# Nanobody replacements against an Aspergillus ABM domain-containing protein

The starting design was a 125-residue nanobody modelled against an ABM domain-containing protein from Aspergillus.

Target sequence: MAEIHLIATLRPAPGKAAEVHPSHFLPRFALRRSLFTDLQLRQILCETAENVEQLEPSCLTFLLTECRRPDDTIEFKVIERWASQEALEQHQHKSWLRTMYTAFDERDLLAGPEEIEMLKVISGFTTR

Starting nanobody: DVQLVESGGGLVNPGGSLRLSCAASGRTSSKDAIGWFRQAPGKEREFVVAINWKFIFRDAVSLEGRFTISRDNAKNTVYLQINSLRPEDTAVYYCASGSSKDPDLWRDEGSWDYWGQGTLVTVSS

Predicted starting complex, target first:
Amino acid sequence: MAEIHLIATLRPAPGKAAEVHPSHFLPRFALRRSLFTDLQLRQILCETAENVEQLEPSCLTFLLTECRRPDDTIEFKVIERWASQEALEQHQHKSWLRTMYTAFDERDLLAGPEEIEMLKVISGFTTR
Amino acid sequence: DVQLVESGGGLVNPGGSLRLSCAASGRTSSKDAIGWFRQAPGKEREFVVAINWKFIFRDAVSLEGRFTISRDNAKNTVYLQINSLRPEDTAVYYCASGSSKDPDLWRDEGSWDYWGQGTLVTVSS
Repeated sequence: MAEIHLIATLRPAPGKAAEVHPSHFLPRFALRRSLFTDLQLRQILCETAENVEQLEPSCLTFLLTECRRPDDTIEFKVIERWASQEALEQHQHKSWLRTMYTAFDERDLLAGPEEIEMLKVISGFTTR
Repeated sequence: DVQLVESGGGLVNPGGSLRLSCAASGRTSSKDAIGWFRQAPGKEREFVVAINWKFIFRDAVSLEGRFTISRDNAKNTVYLQINSLRPEDTAVYYCASGSSKDPDLWRDEGSWDYWGQGTLVTVSS
């Protein structure tokens, strides 16, 4: 069975990426009660990464990263590795993930569509 | 019913660029997916990239970042920008329209309900 590798890219709409502040703290149980309605995009994606870690053992890698583009906008990239195509499909049908995407749409959190790039590994390793 | 018309194909030198257009008309929806496939001589038709209102989905390994999809909702048109063209990009490029909201299904030709006639891209060797 071939593992699935992909990168998802999310671009926040203007003013929708929360500022990173050293004192910012979101307890895990508080995020579940929020149902994504009060959180900006960075915080929502952080909660999503925690849900994947806790609830989806067939996800082998799920790294939320950010970078600053040449036009000074922020872009989030999620680096994902799934044990199988079936594991990825099960993930895509999770109700909490549907709730997240509803929040993206209803609150206009994204500047454009989420970009998903499926990758073929040709060389390398994931863990030493 | 949806009508799809591709344009923008032609002969180009290696390293050049082309912008293909897929104009949609008829019973369209802003939530429909529009995708690009290509068929090189002697090869099976292959998925390139697709877009709907939520997602862009592509196989980055085979495209090396040279293909960029965008949509103009006012014109109901999807564009495929192809940069750094190579002889192996020579193919007939087809656009397709479908109602599937699941990007995992977009690589399957059977998931697409309507197809254009295709536009030929030839990259000289």

Numbering is sequential along each chain, without an antibody scheme. The nanobody's CDR2 lay alongside a target strand, with Lys54, Ile56, Arg58 and framework Ala60 making backbone hydrogen bonds along target Glu114, Ile116 and Met118. Binder Phe55 and Phe57 added side-chain packing, while CDR3 lay near a target helix. All structures and binding effects here were computed, not measured, and remain predictions however plausible.

## F57W/R58W

Binder Phe57 rested on target Ile116 and Met118, and binder Arg58 formed a salt bridge with target Glu117. The double tryptophan replacement was predicted to be strongly affinity-reducing. No reliable binding pose emerged, possibly because the larger rings disturbed the strand pairing.

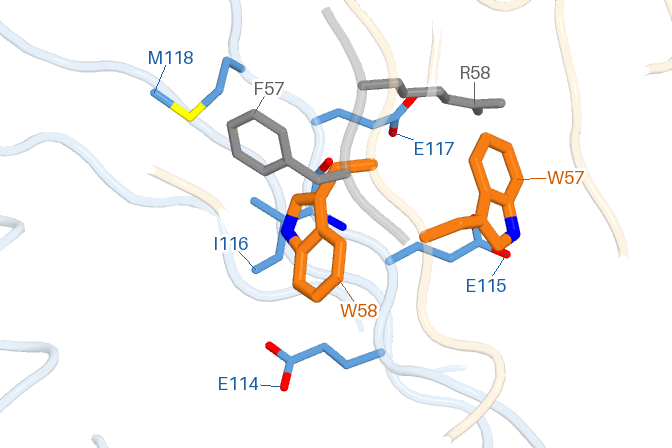
F57W/R58W is overlaid on the earlier pose, with old side chains gray, new ones orange and target Glu114 through Met118 blue. Only one of the repeated predictions is pictured each time, with dashes for its possible hydrogen bonds; the text goes by what most predictions agree on, which may be fewer bonds.

## F57Y/R58Y

The same two residues, which lay against target Ile116, Glu117 and Met118, became tyrosines. This mutant was expected to bind about as strongly as the starting design, which remained the current lead. Packing and backbone bonds survived without the salt bridge, suggesting that a positive charge at position 58 was dispensable.

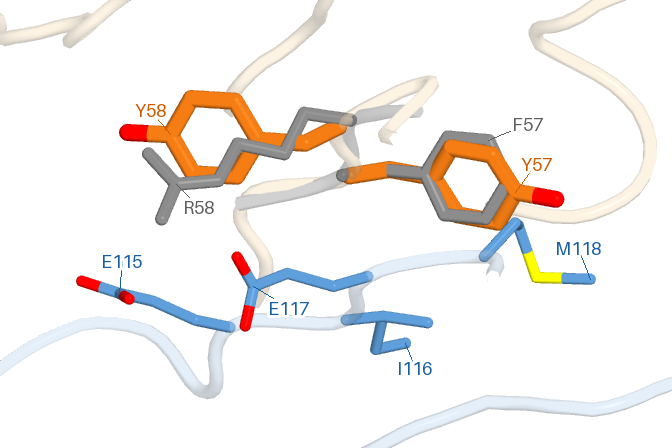
F57Y/R58Y is shown beside target Glu115 through Met118.

## R58W

Binder Arg58, the partner of target Glu117, was replaced on its own. Carrying R58W, the nanobody was predicted to be a much weaker binder than the current lead. It had no dependable pose. Since tyrosine had been tolerated, tryptophan's bulk or shape was a likelier cause than the lost charge.

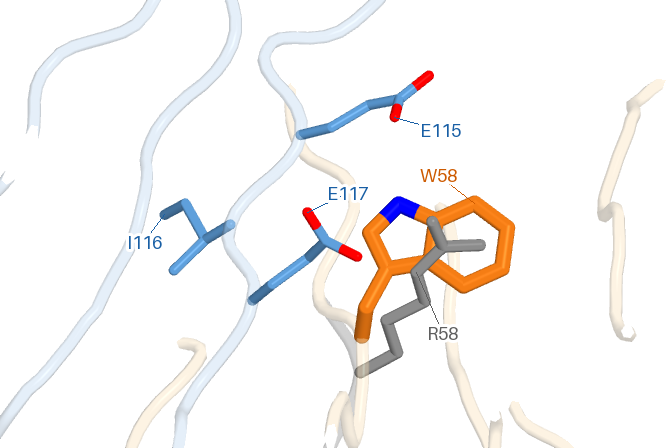
R58W is overlaid on the earlier pose near target Glu115, Ile116 and Glu117.

## I56K

Binder Ile56 packed against target Pro113 and Glu115. Its replacement by lysine was computed to reduce affinity sharply, and the mutant could not be placed with confidence. Despite the nearby glutamates, a long charged chain may have suited this spot less than a compact, β-branched one that favors strand geometry.

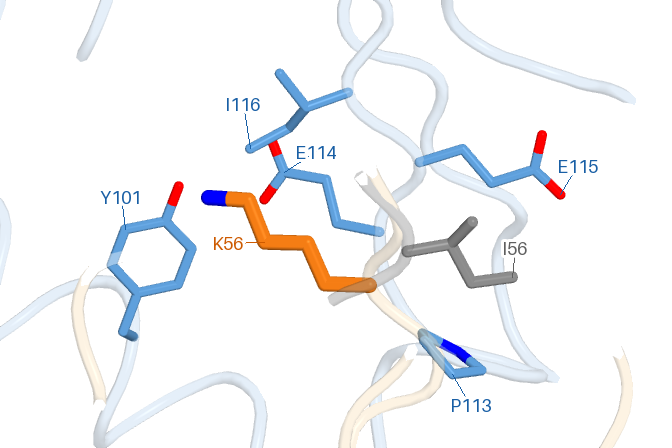
I56K is overlaid on the earlier pose near target Pro113 through Ile116.

## I56H/F57W/D59F

Binder Ile56 and Phe57 both lay against the target strand, whereas Asp59 only grazed target Met118. With all three replaced, the nanobody was expected to bind far less strongly. No convincing complex formed. Disturbed strand packing was plausible, but no single replacement could be blamed.

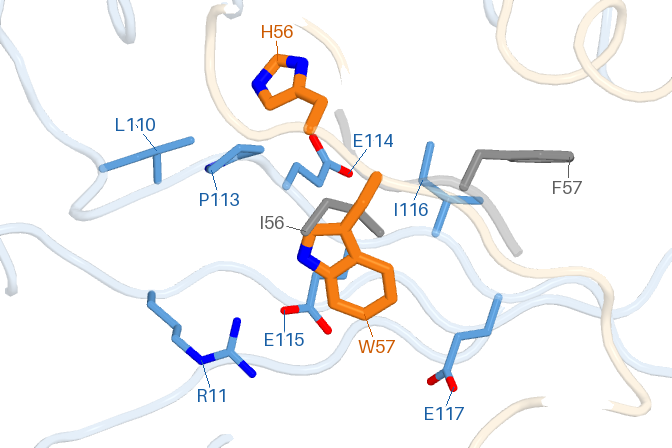
I56H and F57W are overlaid on the earlier pose near target Arg11, Leu110 and Pro113 through Glu117.

## F55Y/F57L

Binder Phe55 contacted target Tyr101, Glu114 and Ile116, while binder Phe57 covered target Ile116 and Met118. The mutant was modelled as a far weaker binder than the current lead, with an uncertain pose. Either the added hydroxyl at 55 or the lost ring at 57 could have spoiled the packing.

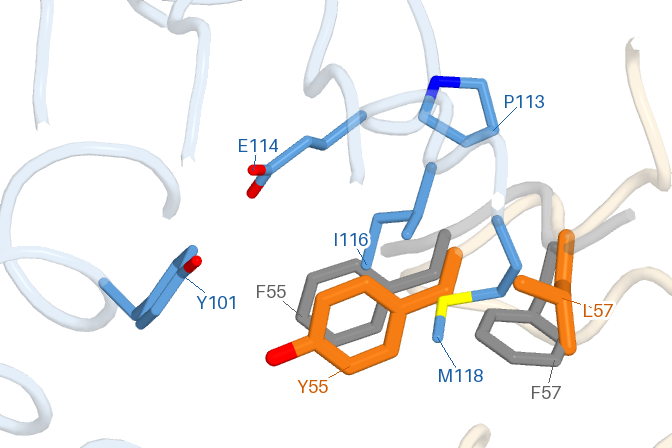
F55Y/F57L is shown with target Tyr101, Glu114, Ile116 and Met118.

## I51W/R58L

Binder Ile51 had no consistent target contact, and binder Arg58 paired with target Glu117. The predicted effect of replacing both was a large loss of affinity, with no settled pose. Tryptophan might have distorted the nanobody around CDR2, or leucine might have fitted poorly beside the glutamate.

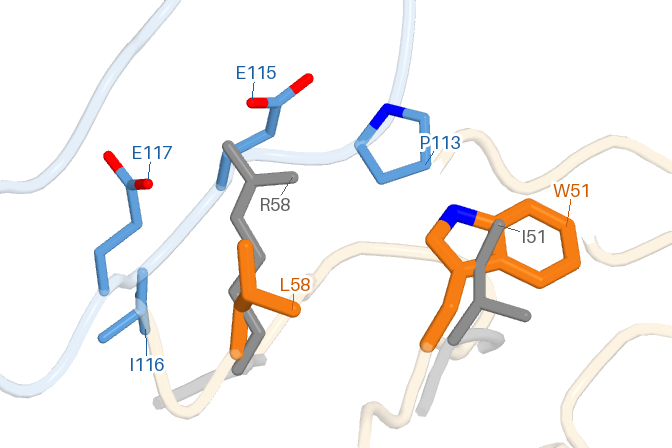
I51W/R58L is overlaid on the earlier pose near target Pro113, Glu115, Ile116 and Glu117.

## F55L/I56P

Binder Phe55 leaned on target Tyr101 and the strand, and binder Ile56 made backbone bonds to target Glu114 and Ile116. This mutant was expected to bind much less strongly, and it lacked a credible pose. Proline has no amide hydrogen to donate and probably interrupted the pairing, although F55L may also have contributed.

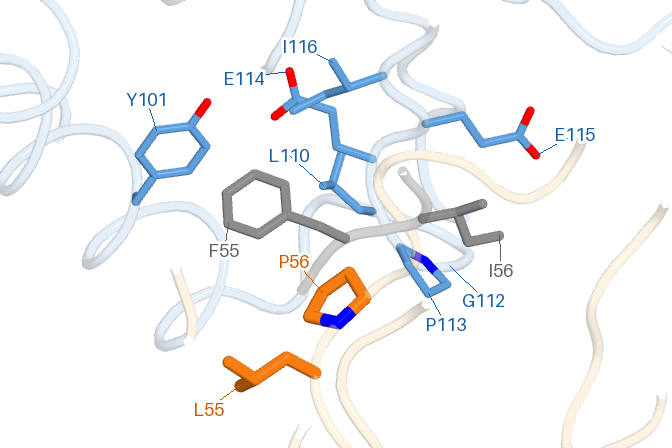
F55L/I56P is overlaid on the earlier pose near target Tyr101 and Pro113 through Ile116.

## D104T

In CDR3, Asp104 sat close to the likewise negative target Glu89. Carrying D104T, the nanobody was predicted to be a much stronger binder, and it became the current lead. Thr104 packed against target Leu88. The gain probably came from removing charge repulsion while adding a small nonpolar contact.

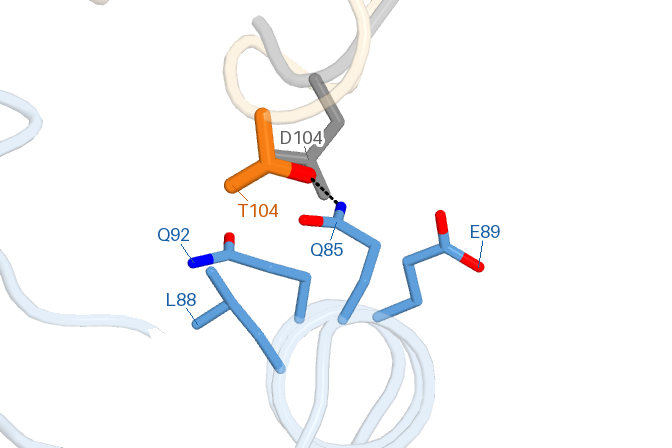
D104T is shown with target Gln85, Leu88, Glu89 and Gln92.

## F55R/I56V

Binder Phe55 and Ile56 together touched target Tyr101 and Pro113 through Ile116. Replacing them in the D104T lead was computed to be strongly affinity-reducing, leaving no trustworthy pose. Putting a charge where a phenyl ring had packed seemed the harsher change, but valine was never tested alone.

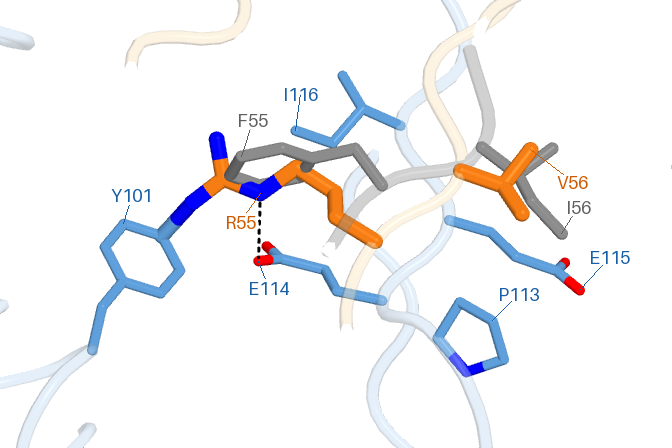
F55R/I56V is shown with target Tyr101 and Pro113 through Ile116.

## K54R/R58K

Binder Lys54 held target Glu114 through its backbone, while binder Arg58 had a salt bridge to target Glu117. With the two swapped, the nanobody was expected to bind more strongly, and this mutant became the current lead.

Arg54 kept the backbone bond, packed against target Tyr101 and formed a salt bridge with target Asp105. Lys58 bridged to target Glu115, and binder Ala60 lost its backbone bond to target Met118. Arginine's reach and flat guanidinium group at 54 offered a plausible explanation, though the two replacements were not separated.

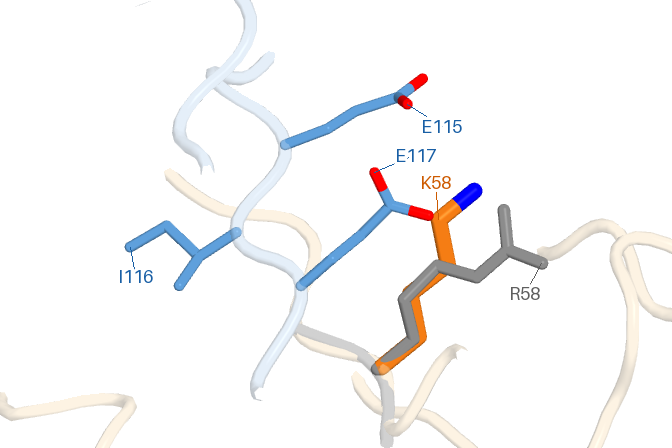
R58K is shown beside target Glu115, Ile116 and Glu117.

## D102I

Binder Asp102 touched target Gln92 and lay near the negative target Glu89. With isoleucine there, predicted binding was about the same as for the current lead, which was retained. Ile102 only brushed target Gln92 and His93, so poorer packing may have offset any relief from repulsion.

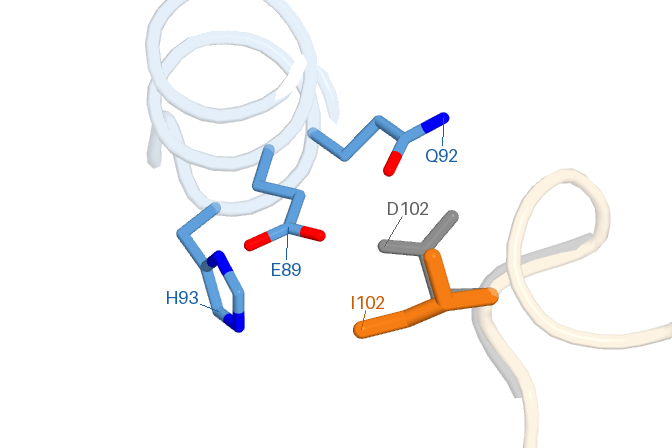
D102I is shown with target Glu89, Gln92 and His93.

## I56T/T104I/L105R

Binder Ile56 contacted target Pro113 and Glu115. In CDR3, Thr104 hydrogen-bonded to target Gln85 and touched target Leu88, while Leu105 lay against target Glu89. The triple replacement was predicted to be affinity-enhancing and became the current lead.

Ile104 nestled among target Ile4, Gln85, Leu88, Glu89 and Met118, and binder Arg105 formed a salt bridge with that glutamate. Thr56 kept the backbone bonds but no longer touched target Glu115, which also lost its bridge to binder Lys58. Binder Ala60 regained its backbone bond, and binder Arg107 gained a hydrogen bond to target Gln85. Fuller hydrophobic packing and better charge matching in CDR3 probably accounted for the gain.

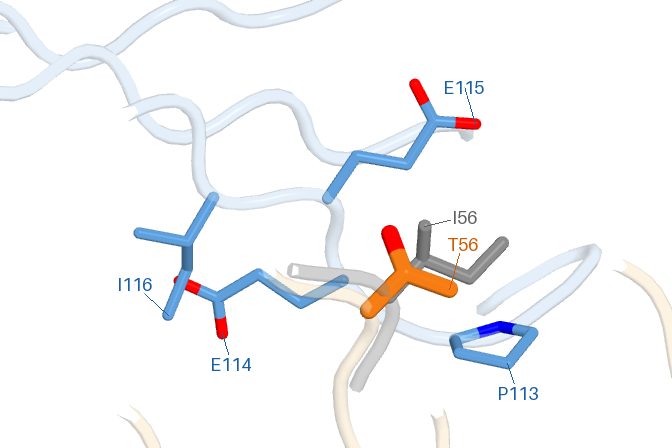
I56T is shown beside target Pro113 through Ile116.

## T56I

Binder Thr56, which rested on target Pro113, was returned to isoleucine. The mutant was expected to bind about as strongly as the current lead, so threonine stayed. Contact with target Glu115 came back without evident benefit, which pointed to T104I and L105R, singly or together, as the source of the preceding gain.

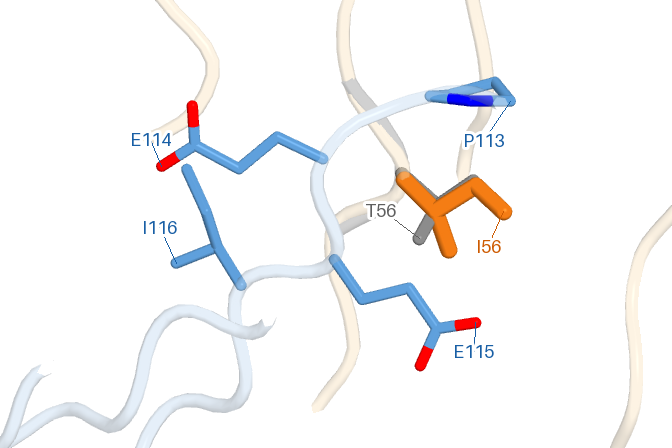
T56I is shown beside target Pro113 through Ile116.

## D102S/I104G/R105A

Binder Asp102 now hydrogen-bonded to target His93, Ile104 occupied the patch around target Leu88, and Arg105 paired with target Glu89. With all three shortened, the nanobody was predicted to be a far weaker binder than the current lead. No reliable pose remained, suggesting that these side chains mattered as a group, although glycine may also have loosened the loop.

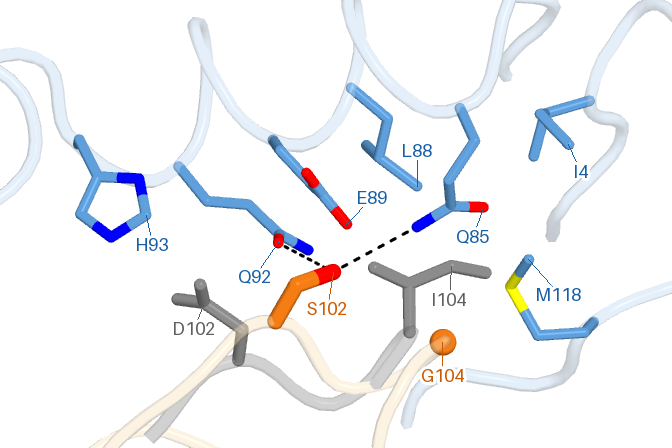
D102S and I104G are shown with target Ile4, Leu88, Glu89, His93 and Met118.

## W53M/K58R

Binder Trp53 only skimmed target Asp105 and Pro113, and binder Lys58 lay against target Glu117. The pair of replacements was computed to be affinity-neutral and was not kept. Met53 lightly touched target Pro113, Arg58 reproduced lysine's contacts, and binder Asp102 came near target Glu89. Position 53 appeared peripheral, and either basic residue seemed to serve at 58.

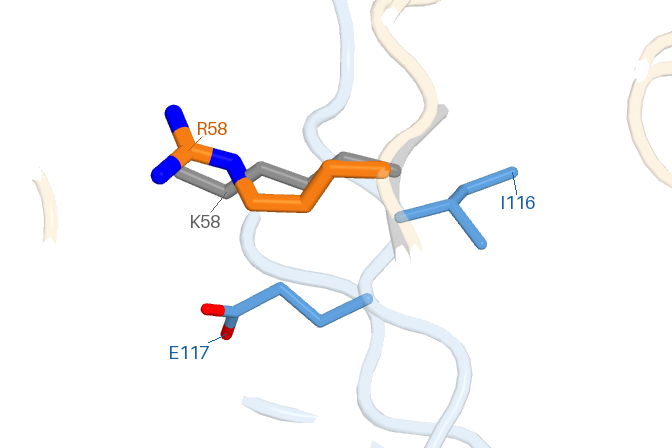
K58R is shown beside target Ile116 and Glu117.

## R54D/D59N

The side chain of binder Arg54 engaged target Tyr101 and Asp105, whereas binder Asp59 hardly reached target Met118. This mutant was expected to bind far less strongly than the current lead, and its pose was unresolved. Aspartate at 54 would turn a salt bridge into repulsion, the likeliest cause, though D59N could not be excluded.

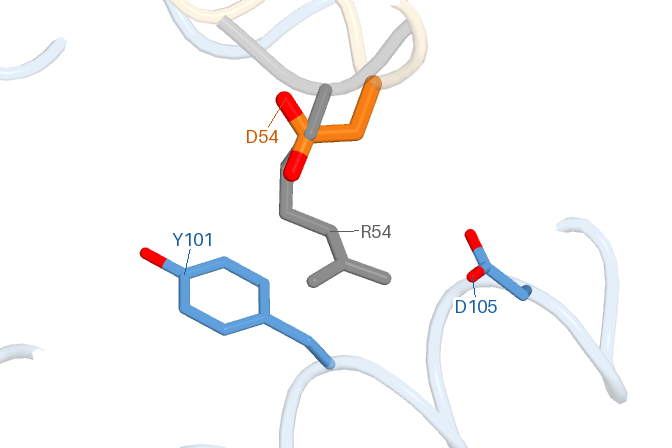
R54D is overlaid on the earlier pose near target Tyr101 and Asp105.

## D102I alongside Ile104 and Arg105

Binder Asp102 was again replaced by isoleucine, this time while hydrogen-bonded to target His93. The mutant was predicted to bind much like the current lead and was not carried forward. Ile102 packed against target Gln92 and His93, and binder Pro103 and Ile104 also gained contacts with Gln92. These may have merely balanced the lost hydrogen bond and the lost contact between binder Val61 and target Lys120.

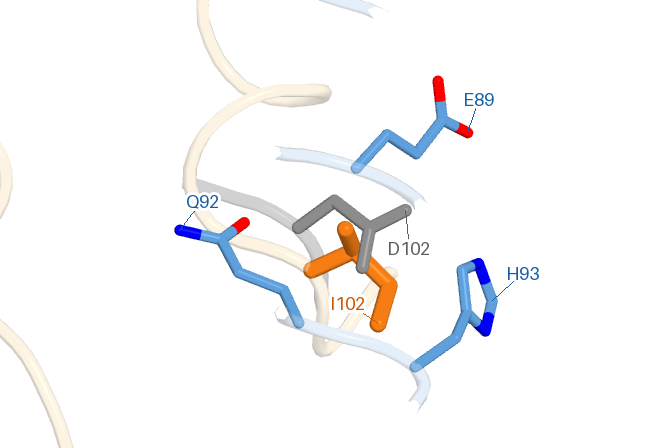
D102I is shown beside target Glu89, Gln92 and His93.

## K54R/I56T/R58K/D104I/L105R

The best design overall carried these replacements relative to the start. It had a confidently modelled interface and was predicted to bind far more strongly than the starting nanobody.

Final nanobody: DVQLVESGGGLVNPGGSLRLSCAASGRTSSKDAIGWFRQAPGKEREFVVAINWRFTFKDAVSLEGRFTISRDNAKNTVYLQINSLRPEDTAVYYCASGSSKDPIRWRDEGSWDYWGQGTLVTVSS

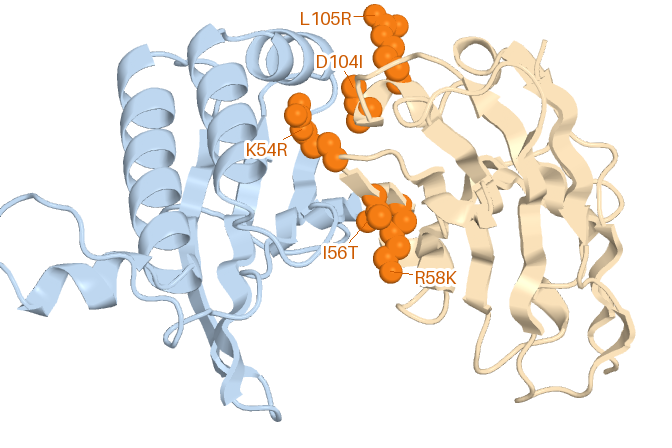
The whole final complex is shown with the target pale blue, the binder pale orange and the side chains that differ from the start as orange spheres.

The predictions favored a CDR2 whose backbone paired with target Glu114 through Met118. On the binder, they favored arginine at 54 facing target Tyr101 and Asp105, phenylalanine at 55, isoleucine or threonine at 56, and phenylalanine or tyrosine at 57. Position 58 accepted arginine, lysine or tyrosine. In CDR3, they favored a hydrophobic isoleucine at 104 against target Ile4, Leu88 and Met118, together with arginine at 105 opposite target Glu89. The replacements at binder positions 53 and 102 brought no predicted gain.

The clearest things to avoid, according to the predictions, were aspartate at binder position 104, lysine at 56 and tryptophan at 58. Combined replacements also argued, less directly, against an acid at 54, changes to Phe55, proline at 56 and trimming the CDR3 side chains that faced the target helix.